# Nanobody variants against Haemophilus influenzae HI_1249

The target was the uncharacterized protein HI_1249 from Haemophilus influenzae.

Target sequence: HPHAFIDIQTTPIIENNQLTGFSMKWTLDEPSSSAVIYDMKQARTKAEKQKLLDDVMGNIVSEHYFSYLYDAQNNKIKYSPRPKNYGINVQGLQLQYYFDVPLAHPQKLEKNTFSLQTYDPTYYVAMTYASKSAVDFSALSKNCQGKLIEPNVDEKIQAYASSLDKSQKNEDDSLGVMFAQKIIIQCE

Starting nanobody (VHH), numbered sequentially along the chain: QLQLVESGGGLVQAGGSLRLSCTASGSSYYMGWFRQGPGKEREFVAVISVIRGSTYYVDSVKGRFTISRDNAKNTLYLQMNSLKSEDTAVYYCAAAKNDLGPFSYWGKGTRVTVSS

Computed backbone of the complex, before any changes:
Amino acid sequence: HPHAFIDIQTTPIIENNQLTGFSMKWTLDEPSSSAVIYDMKQARTKAEKQKLLDDVMGNIVSEHYFSYLYDAQNNKIKYSPRPKNYGINVQGLQLQYYFDVPLAHPQKLEKNTFSLQTYDPTYYVAMTYASKSAVDFSALSKNCQGKLIEPNVDEKIQAYASSLDKSQKNEDDSLGVMFAQKIIIQCE
Amino acid sequence: QLQLVESGGGLVQAGGSLRLSCTASGSSYYMGWFRQGPGKEREFVAVISVIRGSTYYVDSVKGRFTISRDNAKNTLYLQMNSLKSEDTAVYYCAAAKNDLGPFSYWGKGTRVTVSS
């Protein structure tokens, strides 16, 4: 069912023993990368290149960074609409967006648990951590543990997703969460 | 939801020409053509930025293929001239709905066979 792929890398940002945001890198598949890379090559001025980047970041922000962050009480944690430290890397034939996602308010780590998923609700784009090393927990203090949890995708769910490729209508915005990996940060 | 329908494929002799069409059901930011030859991975052929009008081609088709778009008909074209046997493939129309870039919308493909 997904026709496009993004490999994600995520690093929690910790300041003064508080979660203040996430640093992300999104690496696009080669077909998708080629379009953006070539379009960027045609931008002649620094201002034109900056506008292309700012427009892309605006679209990411408008989708709430395709990221769903909750505390232990299942309350949604809000982001700042102003990403930081953002840009584009090109490595061979693949394009990588990088950016920091600041939280609207720093979150206390002590005696808290956080859950983060990054996904496209329609599952037209598969957003995936390729390995456990795609999430960098090194900034967490020793009273915190970070985990990357795989979704429980059974044979029926996979068959349902495959059947949608034959339909010309796909309005199921609940499909992407079924395939989404989850980052858990649990602190004592 | 963006739907893409290709047409215009067929059998053509080497040196000949063929024009592919792709009708889109809605707007997009990038549209492109990709192809997959027998036993090969899918490869980029050409892309157009709908907004900027910029076009780009893989080196192997430069000077022979032309991508274009009819905005009024929401239709993408690939004019293929001086066809070679290595151009034999299923050709796919693809679209990215926004400037983020993932080609998340694909047609079912149209087959092009170039005989020597």

All structures and binding effects were computed rather than measured, and may be mistaken.

## The target helices around Asp39 and Asp55

The first variant was S49N/D99N/S104A. Binder Ser49 had grazed target Asp39, and binder Ser104 had rested against target Tyr124. Binder Asp99 had hydrogen-bonded to target Asn59 and the Val56 backbone while lying against the like-charged Asp55. The prediction: binding improved over the starting design, and this variant became the current lead.

Asn49 hydrogen-bonded to target Asp39, Asn99 bonded to target Asn59 and the Asp55 backbone, and Ala104 stayed against target Tyr124. Relieving charge repulsion and adding a hydrogen bond could both have helped, but no mutation was tested separately.

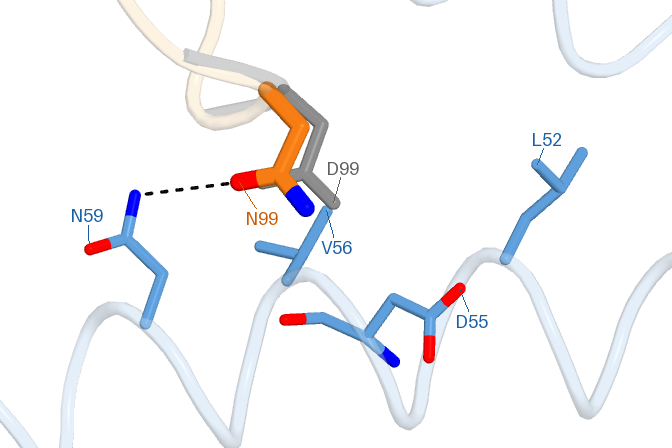
D99N beside target Asp55, Val56 and Asn59, with the old side chain gray, the new one orange and target residues blue. Dashes in these pictures mark polar contacts in a single prediction; the discussion ignores those that don't recur across predictions.

T55Y/Y56M/F103Y came next. Binder Thr55 had brushed target Gln42, and binder Tyr56 had leaned on target Tyr38. Binder Phe103 had covered target Pro31, Ser32 and Ala35, with a backbone hydrogen bond to Ser32. With these mutations applied, predicted binding was reduced, and the current lead was kept. Tyr55 scarcely reached target Tyr38, Met56 still touched it, and Tyr103 lost target Ala35. This variant could not show which mutation was responsible.

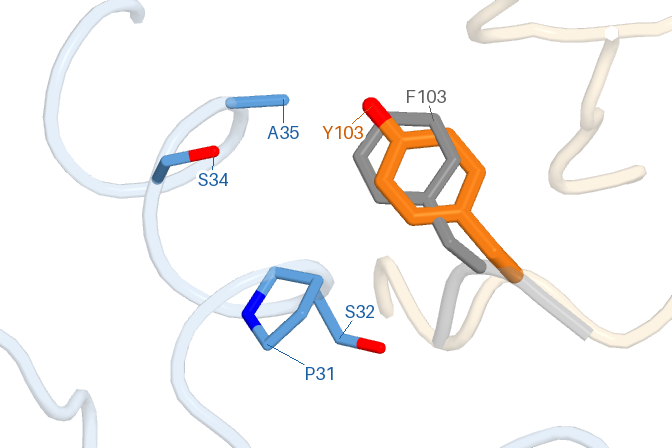
F103Y with target Pro31, Ser32, Ser34 and Ala35.

S54H replaced a binder serine that had touched target Gln42. What it did, in the model, was leave binding about as it was, so it was not kept. His54 still met target Gln42, and binder Tyr56 gained hydrogen bonds to target Ser34, while contacts with target Val125 and Glu171 lapsed. Position 54 appeared to have room to spare.

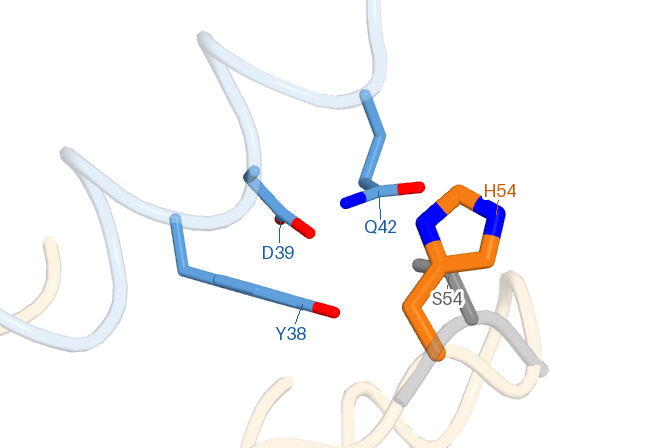
S54H with target Tyr38, Asp39 and Gln42.

Y30I/S54Q/Y56F removed binder Tyr30, which had lain along target Ala35, Val36 and Asp39 and hydrogen-bonded to that aspartate. Binder Ser54 and Tyr56 had touched target Gln42 and Tyr38, respectively. This form was predicted to grip the target far less tightly than the current lead and was dropped. No reliable bound arrangement emerged, so its contacts could not be read. Losing Tyr30 was a plausible cause, though not an isolated one.

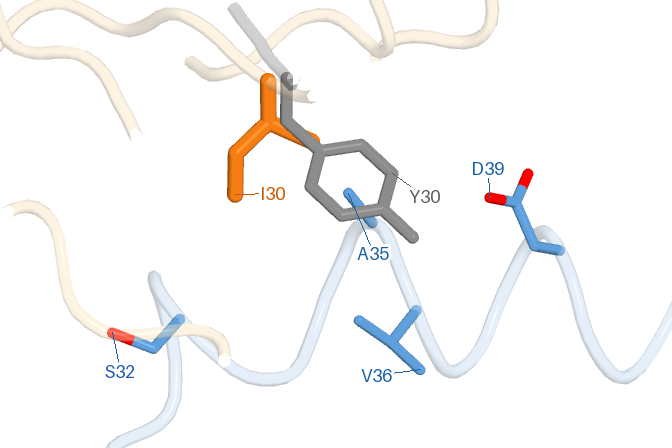
Y30I with target Ala35, Val36 and Asp39.

F103Y was then tried by itself, on the binder ring that had covered target Pro31, Ser32 and Ala35. Taken alone, it was expected to bind less tightly than the current lead, so Phe103 stayed. Tyr103 kept those contacts, but neighbouring binder Pro102 and Ala104 lost target Val125 and Tyr124. The added hydroxyl may have unsettled the loop, and may also have contributed to the T55Y/Y56M/F103Y result.

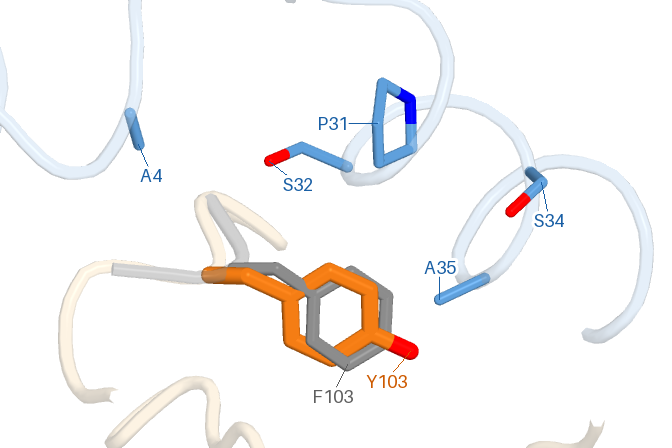
F103Y with target Ala4, Pro31, Ser32 and Ala35.

N49F put a ring in place of the binder amide that had hydrogen-bonded to target Asp39. Set against the current lead, it was a far weaker predicted binder and was discarded. Phe49 pressed against target Tyr38 and Asp39, while binder Tyr30 lost its hold on target Val36 and Asp39. The bulky nonpolar ring probably displaced the carboxylate's polar partners, and a new bond to it from binder Tyr29 did not appear to compensate.

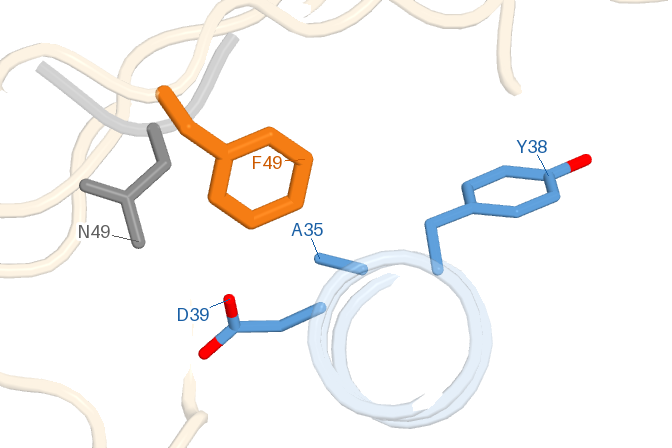
N49F with target Ala35, Tyr38 and Asp39.

V47Y/N49T/S54Y changed binder Val47, which had sat on target Ala35, along with the binder's Asn49 and Ser54, partners of target Asp39 and Gln42. The computed result: binding deteriorated sharply versus the current lead, which was retained. The binder could not be placed with confidence, so contacts offered no explanation. The added tyrosines may have crowded the helix, or the shorter threonine may have missed target Asp39.

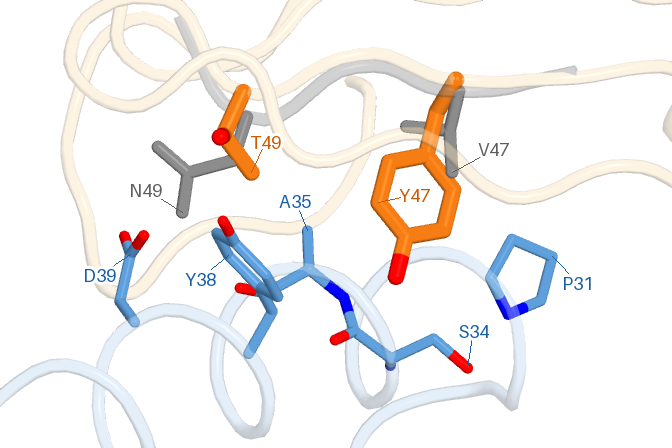
V47Y and N49T, with the old binder laid onto the new pose, beside target Ala35, Tyr38 and Asp39.

S54Q lengthened the binder side chain that had touched target Gln42. With it applied, predicted binding was roughly maintained, and the current lead stood. Gln54 found no steady partner on the target. Like the histidine variant, this suggested that position 54 mattered little, and it pointed to the other mutations as the likelier trouble in Y30I/S54Q/Y56F.

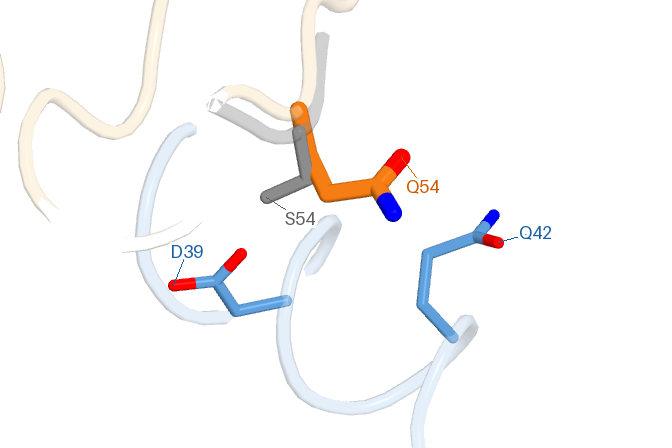
S54Q with target Asp39 and Gln42.

Y56I exchanged the binder ring resting on target Tyr38 for a smaller, branched side chain. Its effect was to boost predicted binding, and the variant became the current lead. Ile56 touched both Tyr38 and Asp39 of the target. Binder Arg52 and Leu100 also gained contacts with target Leu52 and Trp26, although some packing on target Ala35 and Pro31 was lost. A compact hydrophobic group probably fitted this helix surface better.

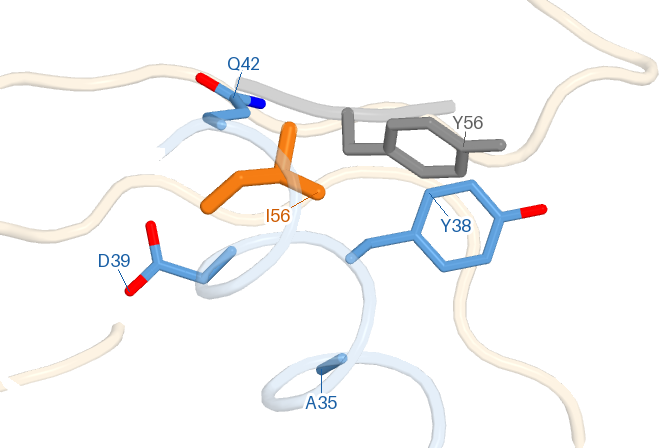
Y56I with target Ala35, Tyr38, Asp39 and Gln42.

## The CDR3 loop and its surroundings

P102I altered the binder's third complementarity-determining loop (CDR3), where Pro102 had touched target Val125. This form was modelled as gripping the target slightly more tightly and became the current lead. Ile102 reached target Ile6 and Leu28 as well as Val125, and the backbone of binder Gly101 gained a hydrogen bond to target Ser32. Fuller coverage of this hydrophobic strand surface likely accounted for the small gain.

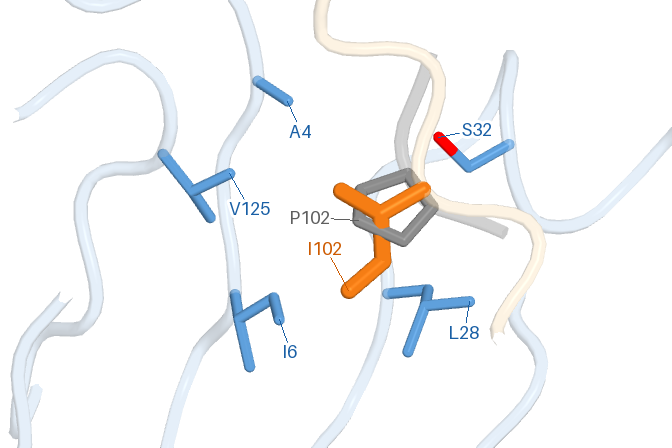
P102I with target Ile6, Leu28, Ser32 and Val125.

G101T added a branched side chain at binder Gly101, whose backbone had bonded to target Ser32. On its own, this mutation was expected to leave binding far weaker than in the current lead, and it was rejected. Thr101 touched target Val36 and hydrogen-bonded to target Tyr97, but the Ser32 bond disappeared and binder Tyr30 lost target Asp39. Threonine seemed to make its new contacts at the expense of more valuable ones.

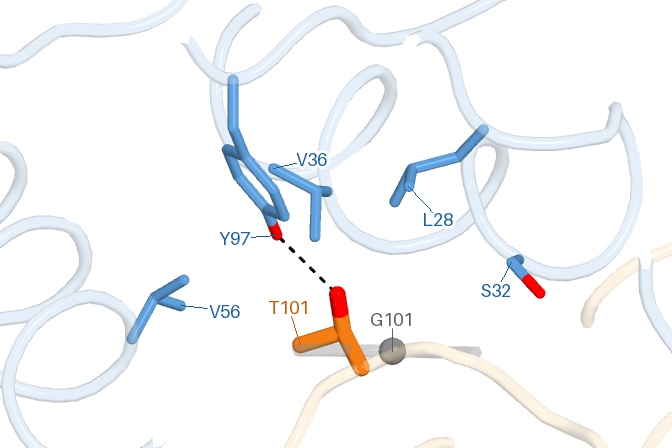
G101T with target Leu28, Ser32, Val36 and Tyr97.

I102L moved the branch point of the binder side chain lying on target Ile6, Leu28 and Val125. Set against the current lead, it was a roughly equivalent binder in the prediction, so Ile102 remained. Leu102 kept the same partners and added target Ala4. The patch apparently accepted either aliphatic shape.

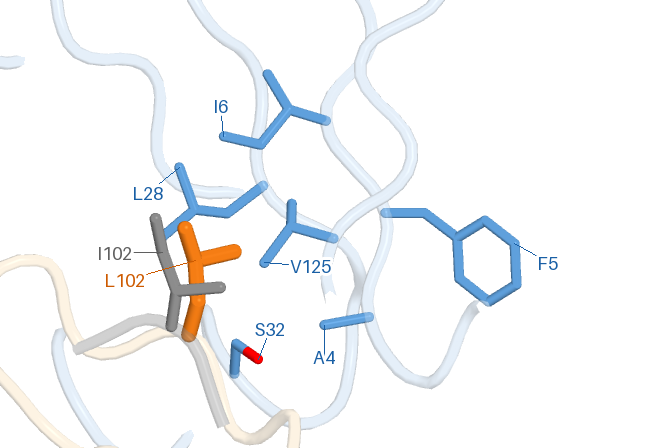
I102L with target Ala4, Ile6, Leu28 and Val125.

Y105L replaced the binder ring that had leaned on target Tyr124. The prediction: binding held about steady versus the current lead, which was kept. Leu105 still met target Tyr124, suggesting that this contact did not require an aromatic partner. The bond from binder Gly101 to target Ser32 lapsed here too, so its loss alone was unlikely to explain G101T.

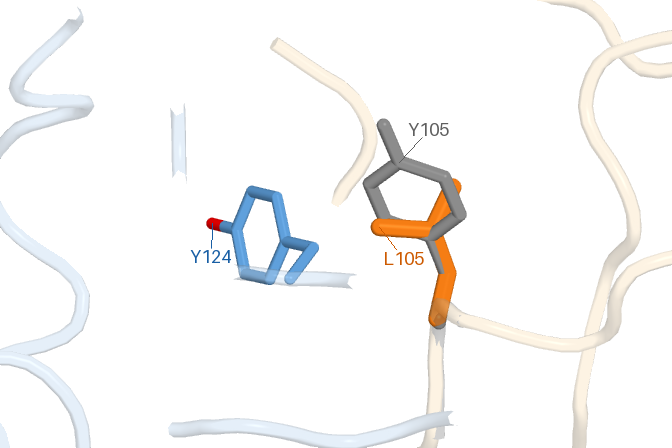
Y105L with target Tyr124.

I56L/N98H/F103E spanned both regions. Binder Ile56 had touched target Tyr38 and Asp39, binder Asn98 had skimmed target Asn59, and binder Phe103 had sat on target Ser32 and Ala35. With these mutations applied, computed binding was greatly reduced, and none was carried forward. The model gave no trustworthy pose. Putting a charge into the largely nonpolar site of Phe103 was a reasonable suspect, but the other mutations could not be excluded.

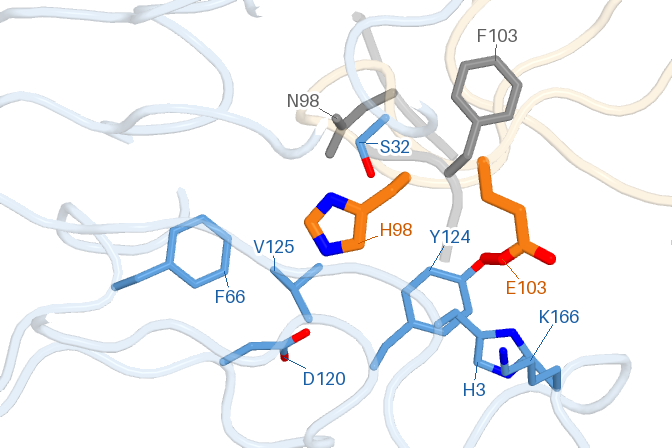
F103E and N98H with target residues including His3, Ser32, Tyr124 and Val125.

L100I reshaped binder Leu100, which had nestled against target Val56, Asn59 and Ile60 and bonded through its backbone to target Tyr97. What it did was raise predicted binding slightly, making this variant the current lead. Ile100 kept all of these but Val56. Binder Ser54 gained a hydrogen bond to target Asp39, and binder Asn99 traded its bond to target Asp55 for packing. These mixed changes did not clearly explain the gain.

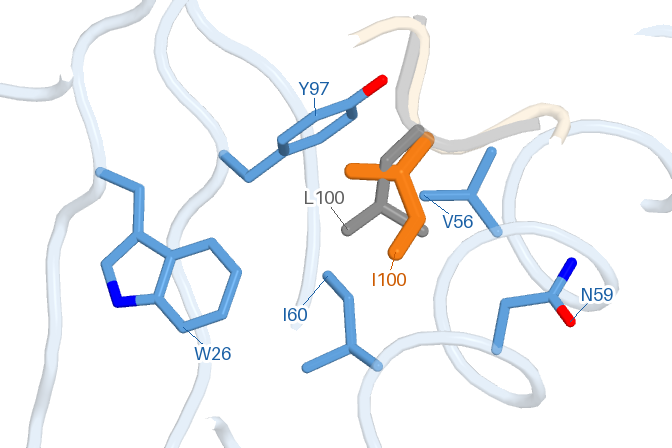
L100I with target Val56, Asn59, Ile60 and Tyr97.

Y105F removed the hydroxyl from the binder ring beside target Tyr124. Taken alone, it was expected to bind about as tightly as the current lead and was not adopted. Phe105 preserved the contact. Since tyrosine, leucine and phenylalanine fared alike, nonpolar packing seemed sufficient here.

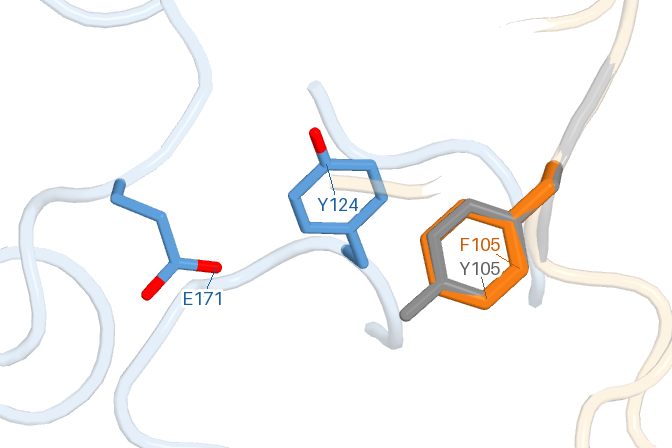
Y105F with target Tyr124 and Glu171.

## Along the target helix from Ser32 to Gln42

G101S gave a small side chain to binder Gly101, whose backbone had bonded to target Ser32. Compared with the current lead, it was modelled as a roughly equivalent binder, and glycine stayed. Ser101 hydrogen-bonded to the backbone of target Ser32, and binder Tyr30 kept its bond to target Asp39. There appeared to be space for a small, unbranched residue.

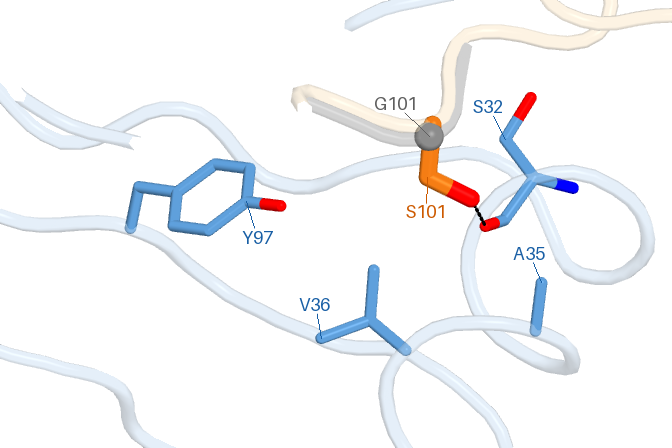
G101S with target Ser32, Ala35, Val36 and Tyr97.

G101T was tried again, now alongside binder Ile100, replacing the same glycine bonded to target Ser32. The computed result: binding deteriorated steeply versus the current lead, and the variant was dropped. Thr101 pushed against target Val36, while binder Tyr30 and Asn49 both lost their hydrogen bonds to target Asp39. Because serine was tolerated, threonine's extra methyl group probably wedged against the helix and disturbed those bonds.

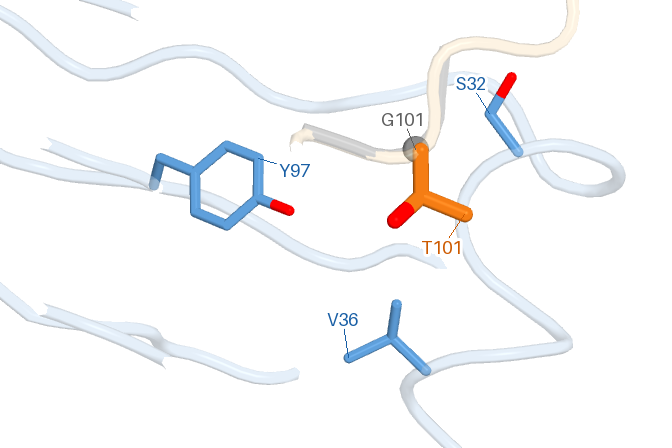
G101T with target Ser32, Val36 and Tyr97.

I56R placed a long, positive side chain where binder Ile56 had touched target Tyr38 and Asp39. With it applied, predicted binding was reduced, and the current lead stood. Arg56 kept target Tyr38 but lost Asp39, forming no salt bridge with it. Binder Phe44, Val47 and Ser54 also lost contacts along the helix. Arginine, like tyrosine, may have been too large to sit as closely as isoleucine.

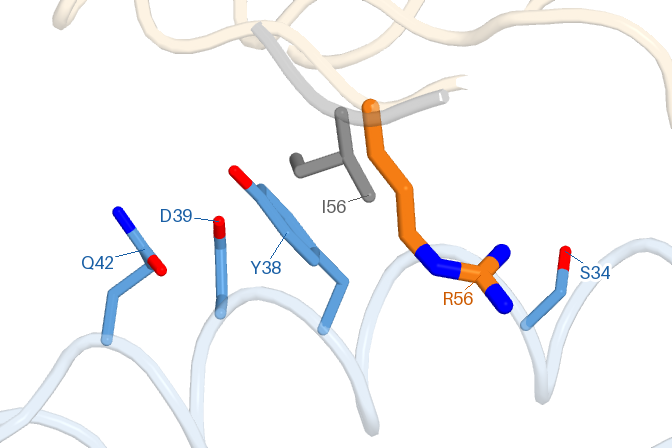
I56R with target Ser34, Tyr38, Asp39 and Gln42.

## The whole interface

The best design of the series carried S49N/Y56I/D99N/L100I/P102I/S104A. It was predicted to bind far better than the start, and its interface was modelled with confidence.

Final sequence: QLQLVESGGGLVQAGGSLRLSCTASGSSYYMGWFRQGPGKEREFVAVINVIRGSTIYVDSVKGRFTISRDNAKNTLYLQMNSLKSEDTAVYYCAAAKNNIGIFAYWGKGTRVTVSS

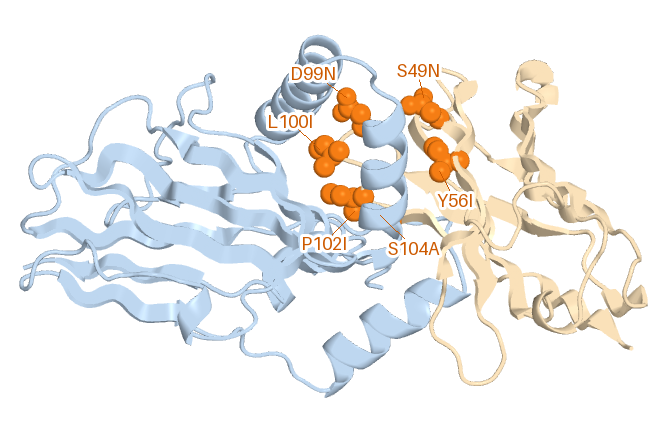
The final complex, with the target pale blue, the binder pale orange and side chains that differ from the start as orange spheres.

The predictions favored a binder that offered hydrogen-bond donors to target Asp39, chiefly binder Tyr30 and Asn49. Every variant seen to lose the Tyr30 bond fared far worse. Along the same target helix, they favored compact isoleucine at binder position 56, phenylalanine at 103, and glycine or serine at 101.

Elsewhere in CDR3, the preferred design had neutral Asn99 beside target Asp55, although that mutation was only tested in combination. Isoleucine had a slight edge at binder position 100, and either isoleucine or leucine at 102 suited the hydrophobic patch of target Ile6, Leu28 and Val125. Binder position 54 accepted several polar residues, and 105 accepted aromatic or aliphatic ones.

The predictions argued against phenylalanine at binder position 49, arginine at 56, threonine at 101 and tyrosine at 103. Overall, they favored side chains that fitted closely against the target helix while leaving the hydrogen bonds to its Asp39 intact.